Client: The target is a bromodomain-containing protein from Strongyloidea: MSDAIEKLSVRDTVEPFAYPVSLEAFPDYAANIDYPVDLDTIANRLRSGFYRRLKSLHQDIRHIAIAAEQFNEPTSAIVRNSRVVVETLIRFSR

The starting design is a 93-residue minibinder: SRMHRAIEDFIIAFLDSLKALRRRRSMSDEAVEAIFESLLDRARELRAAAEDLAEDDDVDPEEAAERLDFIDELIDFLERQIERARRRIRREQ

Backbone model:
Amino acid sequence: MSDAIEKLSVRDTVEPFAYPVSLEAFPDYAANIDYPVDLDTIANRLRSGFYRRLKSLHQDIRHIAIAAEQFNEPTSAIVRNSRVVVETLIRFSR
Amino acid sequence: SRMHRAIEDFIIAFLDSLKALRRRRSMSDEAVEAIFESLLDRARELRAAAEDLAEDDDVDPEEAAERLDFIDELIDFLERQIERARRRIRREQ
Repeated sequence: MSDAIEKLSVRDTVEPFAYPVSLEAFPDYAANIDYPVDLDTIANRLRSGFYRRLKSLHQDIRHIAIAAEQFNEPTSAIVRNSRVVVETLIRFSR
Repeated sequence: SRMHRAIEDFIIAFLDSLKALRRRRSMSDEAVEAIFESLLDRARELRAAAEDLAEDDDVDPEEAAERLDFIDELIDFLERQIERARRRIRREQ
């Protein structure tokens, strides 16, 4: 049984990535992050047919972890959780 | 393709479910059950598409088997969440 699937259902694992990072709460976020993206934005793009190729979807998903790595300490829980989220979603679609 | 559409449908349903479960404390057990039942329906469509793809001569049989195994783990997890919710509903009746 995959620990990744069970971890993904835990609210705290996914919560930091569910919606766009608040620029009110983190005003320097946009200056530090090359490509901000979140799960809600990806879902809306899927619904609208934005992704024409699976590769494009995967690139957006991977940017969740890239942004977390750019803004946070490499050993932090948020970076580890971002990698779990990305790995699991990519596995669903590989 | 069928597999591509099944992946997109599952990911959309999964992300919508995570958004709903953010308010899990205020949700009835019936609402929680319904969320996991919807995900299970999408996971079963994903499995059916993966089975069709596995019969394609161009697909590596080992990759196809690994994909089906992962989807079966997902289905097992979802069935457990549904049963947990159903047990809570029965205790409240």

How does it sit?

Consultant: All structures and binding outcomes here are predictions, not measurements. Binder helix 1 lays hydrophobic side chains along target Leu8, Leu39, Leu46, Leu54, Leu89 and Phe92, with salt bridges to target Glu15, Asp40 and Arg47. Helix 3 meets both ends of the target chain. Each candidate mutates the parent, the best binder so far.

Client: Is E8H+F77M likely to strengthen binding?

Consultant: No, probably neutral, so the parent stays. On helix 1, His8 touches target Leu46 as glutamate does. On helix 3, Met77 keeps target Ile5 but loses Glu6 and Ser9, apparently at little cost.

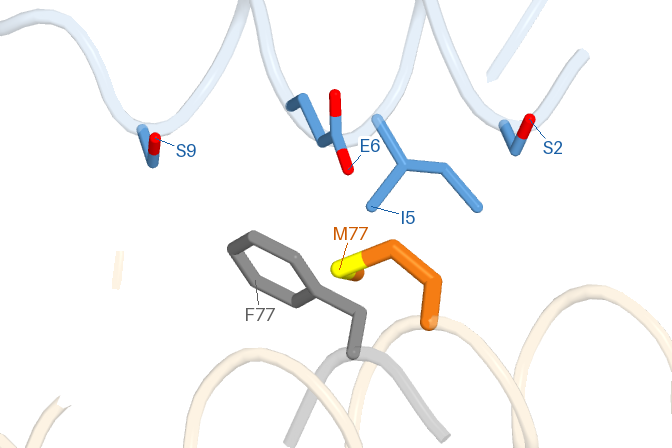
F77M near target Ile5, Glu6 and Ser9, with the old side chain gray, the new one orange and target residues blue. These views use one predicted model apiece and draw its polar contacts as dashes; a bond that most other predictions lack is treated as absent in the text.

Client: How's binding affected by I11M?

Consultant: Positively, in the prediction, and this becomes the parent. On helix 1, Ile11 touches target Leu46, whereas Met11 reaches Leu89, Phe92 and Ser93. A longer, flexible side chain seems to suit this largely hydrophobic patch.

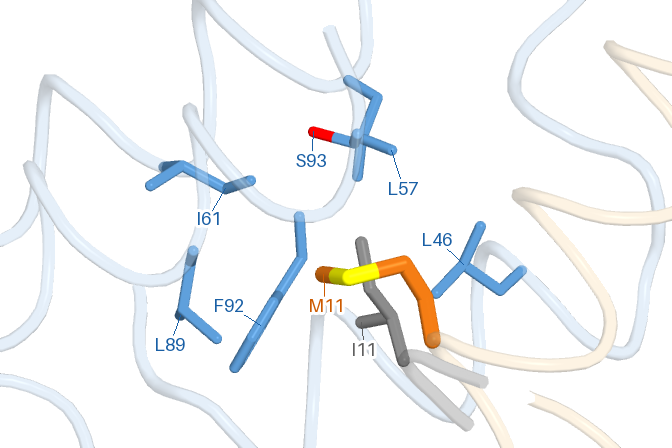
I11M among target Leu46, Leu89, Phe92 and Ser93.

Client: Does H4E+I12L+R67L leave binding intact?

Consultant: No, predicted binding is badly impaired, with no reliable placement. In the parent, His4 meets target Arg53 and Leu54, Ile12 meets Leu46 and Arg47, and helix 3's Arg67 grazes Arg94. No single mutation can be blamed.

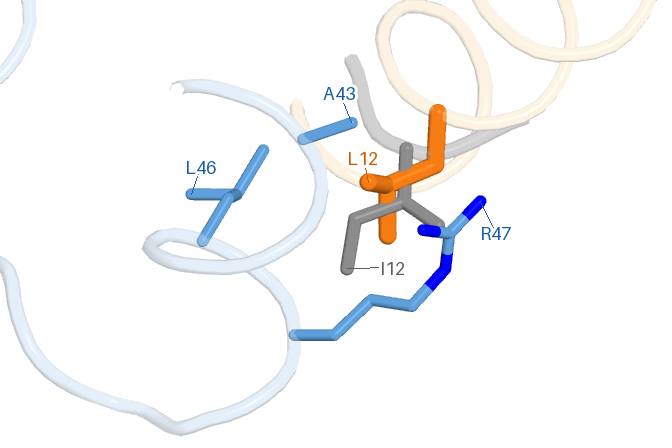
I12L beside target Ala43, Leu46 and Arg47.

Client: Does K19L+S26R show enhanced affinity over the parent?

Consultant: Yes, predicted affinity is enhanced, and both mutations carry forward. Helix 1's Lys19 pairs with target Asp40 but sits near the positive Arg47. Leu19 gives up that salt bridge and touches target Ala18 and Asp40, so relieving repulsion may help. Position 26 makes no lasting contact either way, though its contribution can't be separated. Binder Met11 also picks up target Leu46.

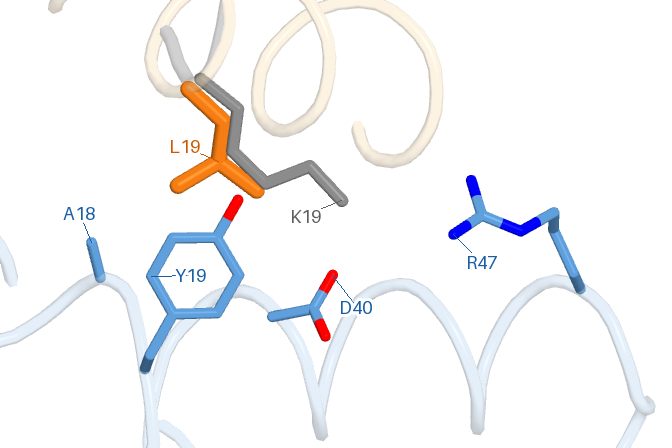
K19L near target Ala18, Tyr19, Asp40 and Arg47.

Client: Is R22K+R67Y likely to strengthen binding?

Consultant: No, it probably weakens it greatly, and the binder finds no convincing position. The parent's Arg22, on helix 1, pairs with target Glu15 and rests against Ala18 and Tyr19, while its Arg67 hydrogen-bonds to the backbone of target Arg94. Either replacement could be responsible.

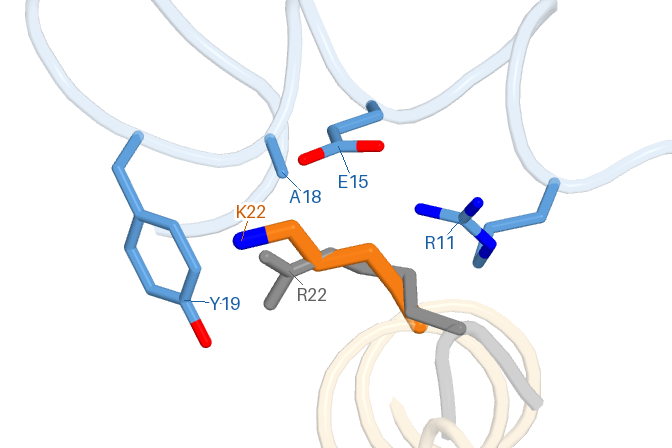
R22K near target Glu15, Ala18 and Tyr19.

Client: How's binding affected by R67L+E73F+F77A?

Consultant: Very negatively, with no dependable complex predicted. Leucine's side chain cannot form Arg67's hydrogen bond. The parent's Glu73 also touches target Met1 and bonds to Ser2's backbone, and its Phe77 covers Ile5 and Glu6. Together, the changes may loosen helix 3's hold.

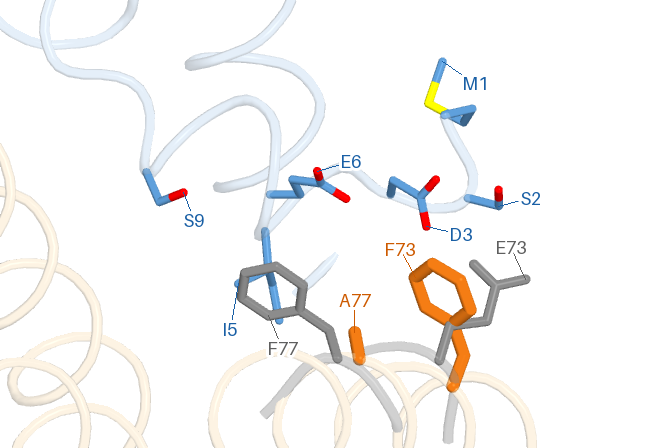
E73F and F77A near target Met1, Ser2, Ile5 and Glu6.

Client: Does F10K+R22E+F77P leave binding intact?

Consultant: No, modelled binding is severely impaired and the placement uncertain. Lysine replaces a ring lying against target Phe92, glutamate could repel target Glu15, and proline could distort helix 3. Each is a plausible cause.

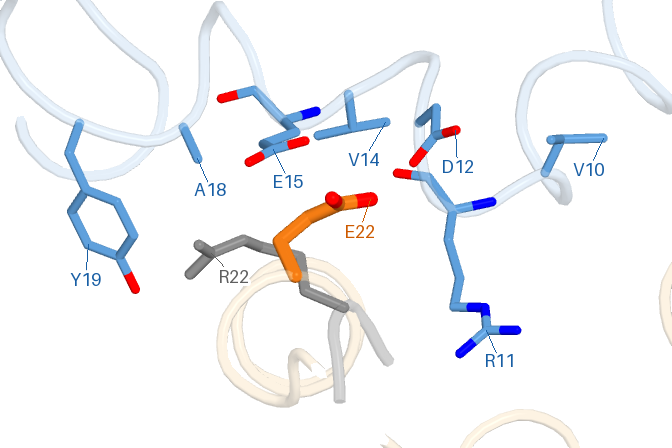
R22E near target Arg11, Glu15 and Tyr19.

Client: Does L18F+R22K show enhanced affinity?

Consultant: No, expected affinity is sharply diminished. Phe18 keeps leucine's contacts with target Leu8 and Val14 and adds Ser9. Lys22 still pairs with target Glu15 but leaves Ala18 and Tyr19, and binder Leu15 loses target Ile42 and Leu89. The ring may displace helix 1, or lysine may lack arginine's broad contact surface.

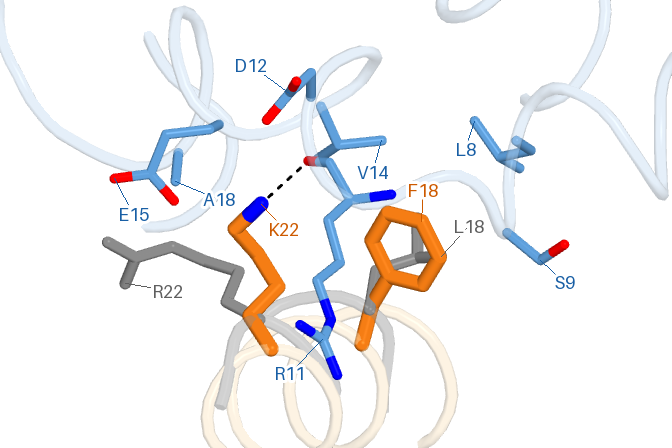
L18F and R22K near target Leu8, Ser9, Val14 and Glu15.

Client: Is L15F+L74V likely to strengthen binding?

Consultant: No, it probably weakens it considerably. Phe15 keeps leucine's contacts with target Leu39, Ile42, Ala43 and Leu89 and adds Leu46, which binder Met11 loses. Val74, on helix 3, still meets target Phe92. Crowding by the ring is possible, as is looser packing by valine.

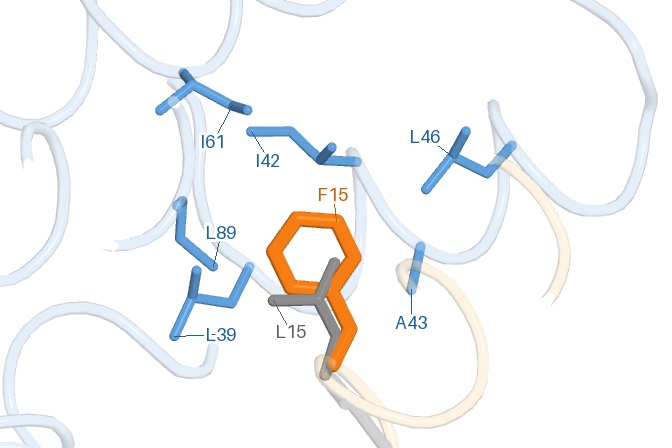
L15F among target Leu39, Ile42, Ala43, Leu46 and Leu89.

Client: How's binding affected by M11I?

Consultant: Negatively, by prediction. Restoring isoleucine keeps target Leu46 but loses Leu89 and Phe92, which supports the idea that methionine's reach matters.

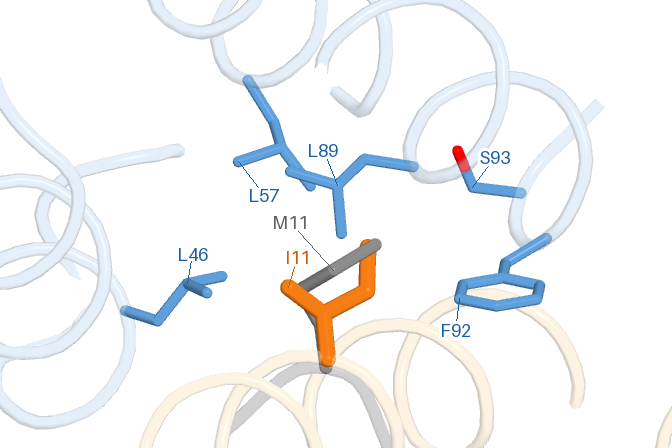
M11I near target Leu46, Leu89 and Phe92.

Client: Does D16Y+F77Y leave binding intact?

Consultant: No, it heavily impairs predicted binding. Helix 1's Tyr16 trades aspartate's salt bridge with target Arg47 for contact with Ala43 and Arg47 and a hydrogen bond to Asn44. Tyr77 keeps phenylalanine's partners. Binder Met11 loses target Leu46, and binder Leu15 loses Leu39. The missing charge pair may matter, but it isn't tested alone.

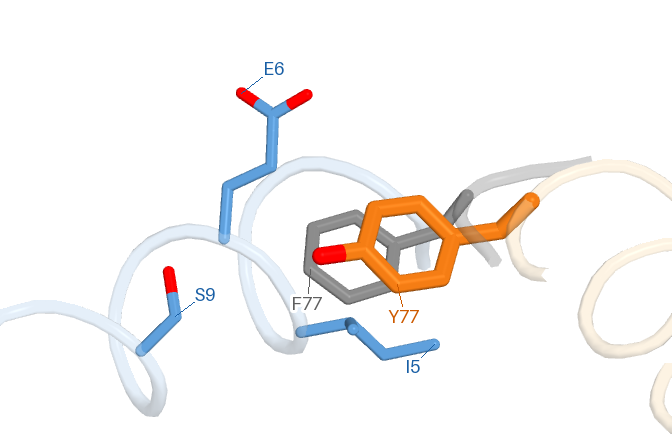
F77Y beside target Ile5, Glu6 and Ser9.

Client: Does M11W show enhanced affinity?

Consultant: No, computed affinity is greatly diminished, without a trustworthy binding arrangement. Tryptophan is probably too bulky and rigid for methionine's space between target Leu46, Leu89 and Phe92.

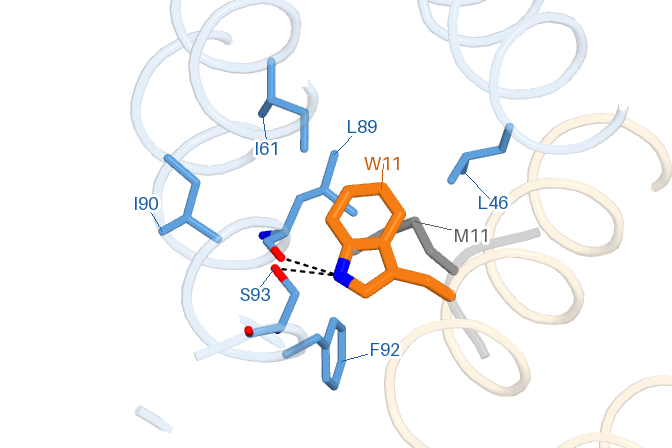
M11W among target Leu46, Ile61, Leu89 and Phe92.

Client: Is F14V likely to strengthen binding?

Consultant: No, probably neutral, and the parent stays. On helix 1, Val14 keeps target Phe92 but loses Leu8 and Leu89, so the ring appears dispensable here.

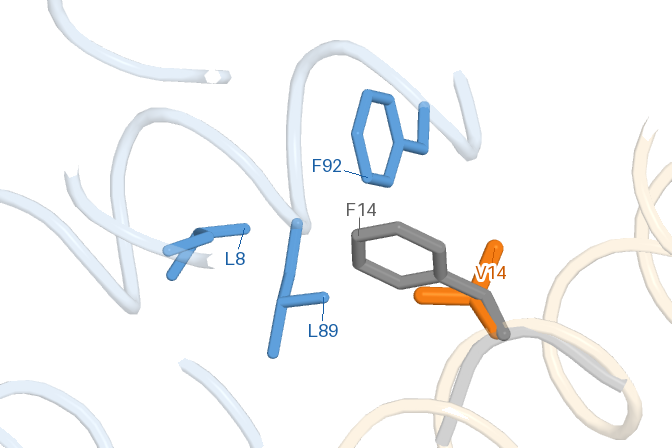
F14V near target Leu8, Leu89 and Phe92.

Client: How's binding affected by E8K+I12V+F14Y?

Consultant: The predicted effect is strongly negative. All three positions keep their partners, although binder Met11 slips from target Leu46 and binder Leu18 from target Leu8. The contacts don't clearly explain so large a drop.

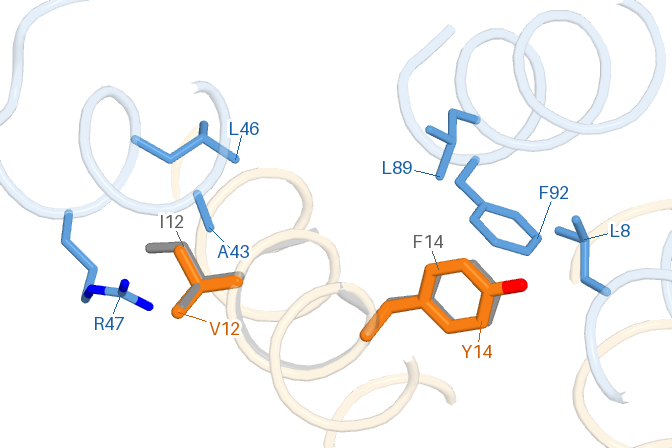
I12V and F14Y near target Leu8, Leu46, Arg47 and Phe92.

Client: Does I12L+L15I+F77H leave binding intact?

Consultant: Yes, and it is predicted to improve it, so this becomes the parent. Leu12 adds target Ala43 to Leu46 and Arg47. Ile15 retains only target Leu39, and His77 keeps Ile5 and Glu6. Meanwhile, binder Met11 leaves target Phe92 and reaches Leu57 and Ile61, and binder Phe14 gains Thr88. Helix 1 may seat better, outweighing binder Arg80's lost salt bridge with target Glu6, but no one mutation earns the credit.

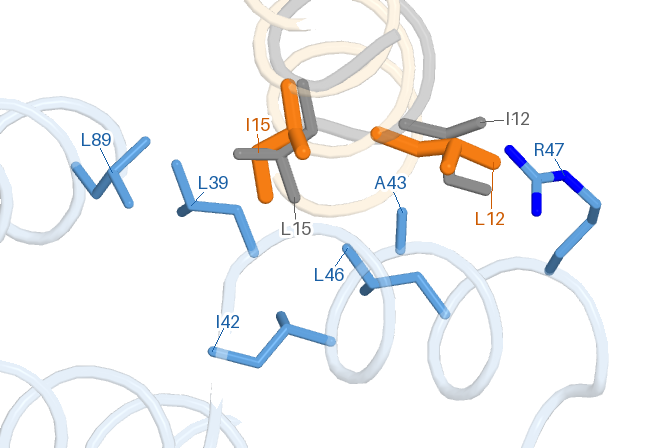
I12L and L15I near target Leu39, Ala43, Leu46 and Arg47.

Client: Does L21I show enhanced affinity?

Consultant: No, predicted affinity is diminished. Leu21, on helix 1, has no persistent target contact, while Ile21 touches target Ser9. That gain doesn't explain the decline, though isoleucine's branching near the backbone may suit the helix less.

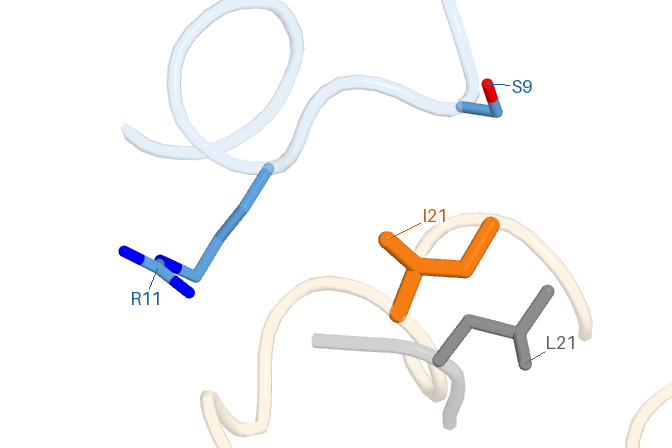
L21I near target Ser9 and Arg11.

Client: Which design is best overall?

Consultant: The one carrying I11M+I12L+L15I+K19L+S26R+F77H, predicted to bind far better than the start, with a confidently modelled interface: SRMHRAIEDFMLAFIDSLLALRRRRRMSDEAVEAIFESLLDRARELRAAAEDLAEDDDVDPEEAAERLDFIDELIDHLERQIERARRRIRREQ

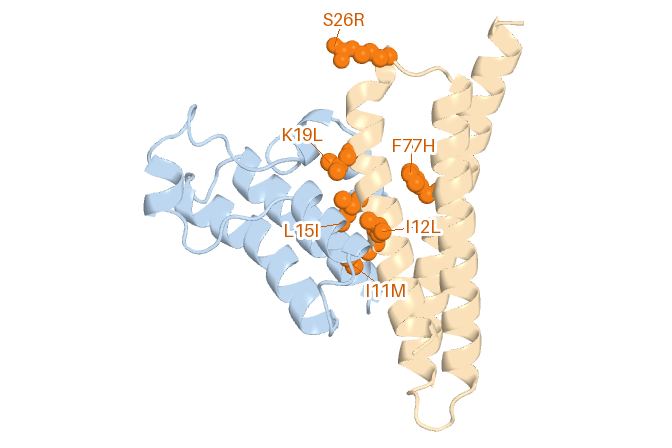
The final complex, with the target pale blue, the binder pale orange and side chains that differ from the start as orange spheres.

Client: What does this target want from a binder?

Consultant: The predictions favor a hydrophobic face on helix 1. The clearest preference is flexible methionine at binder position 11, reaching target Leu57, Ile61 and Leu89; isoleucine does worse there, and tryptophan far worse. Medium aliphatic side chains suit binder positions 12, 15, 18 and 19, while 14 accepts phenylalanine or valine. Binder Phe10, Phe70 and Leu74 surround target Phe92, and position 77 accommodates phenylalanine, methionine or histidine beside target Ile5.

They also favor keeping binder Asp16 opposite target Arg47, Arg22 opposite Glu15, and Arg67 by Arg94's backbone. Avoid isoleucine at binder position 21, and be wary of rings at 15 and 18. The evidence on those rings and charged residues comes only from combined mutations, so it is less certain.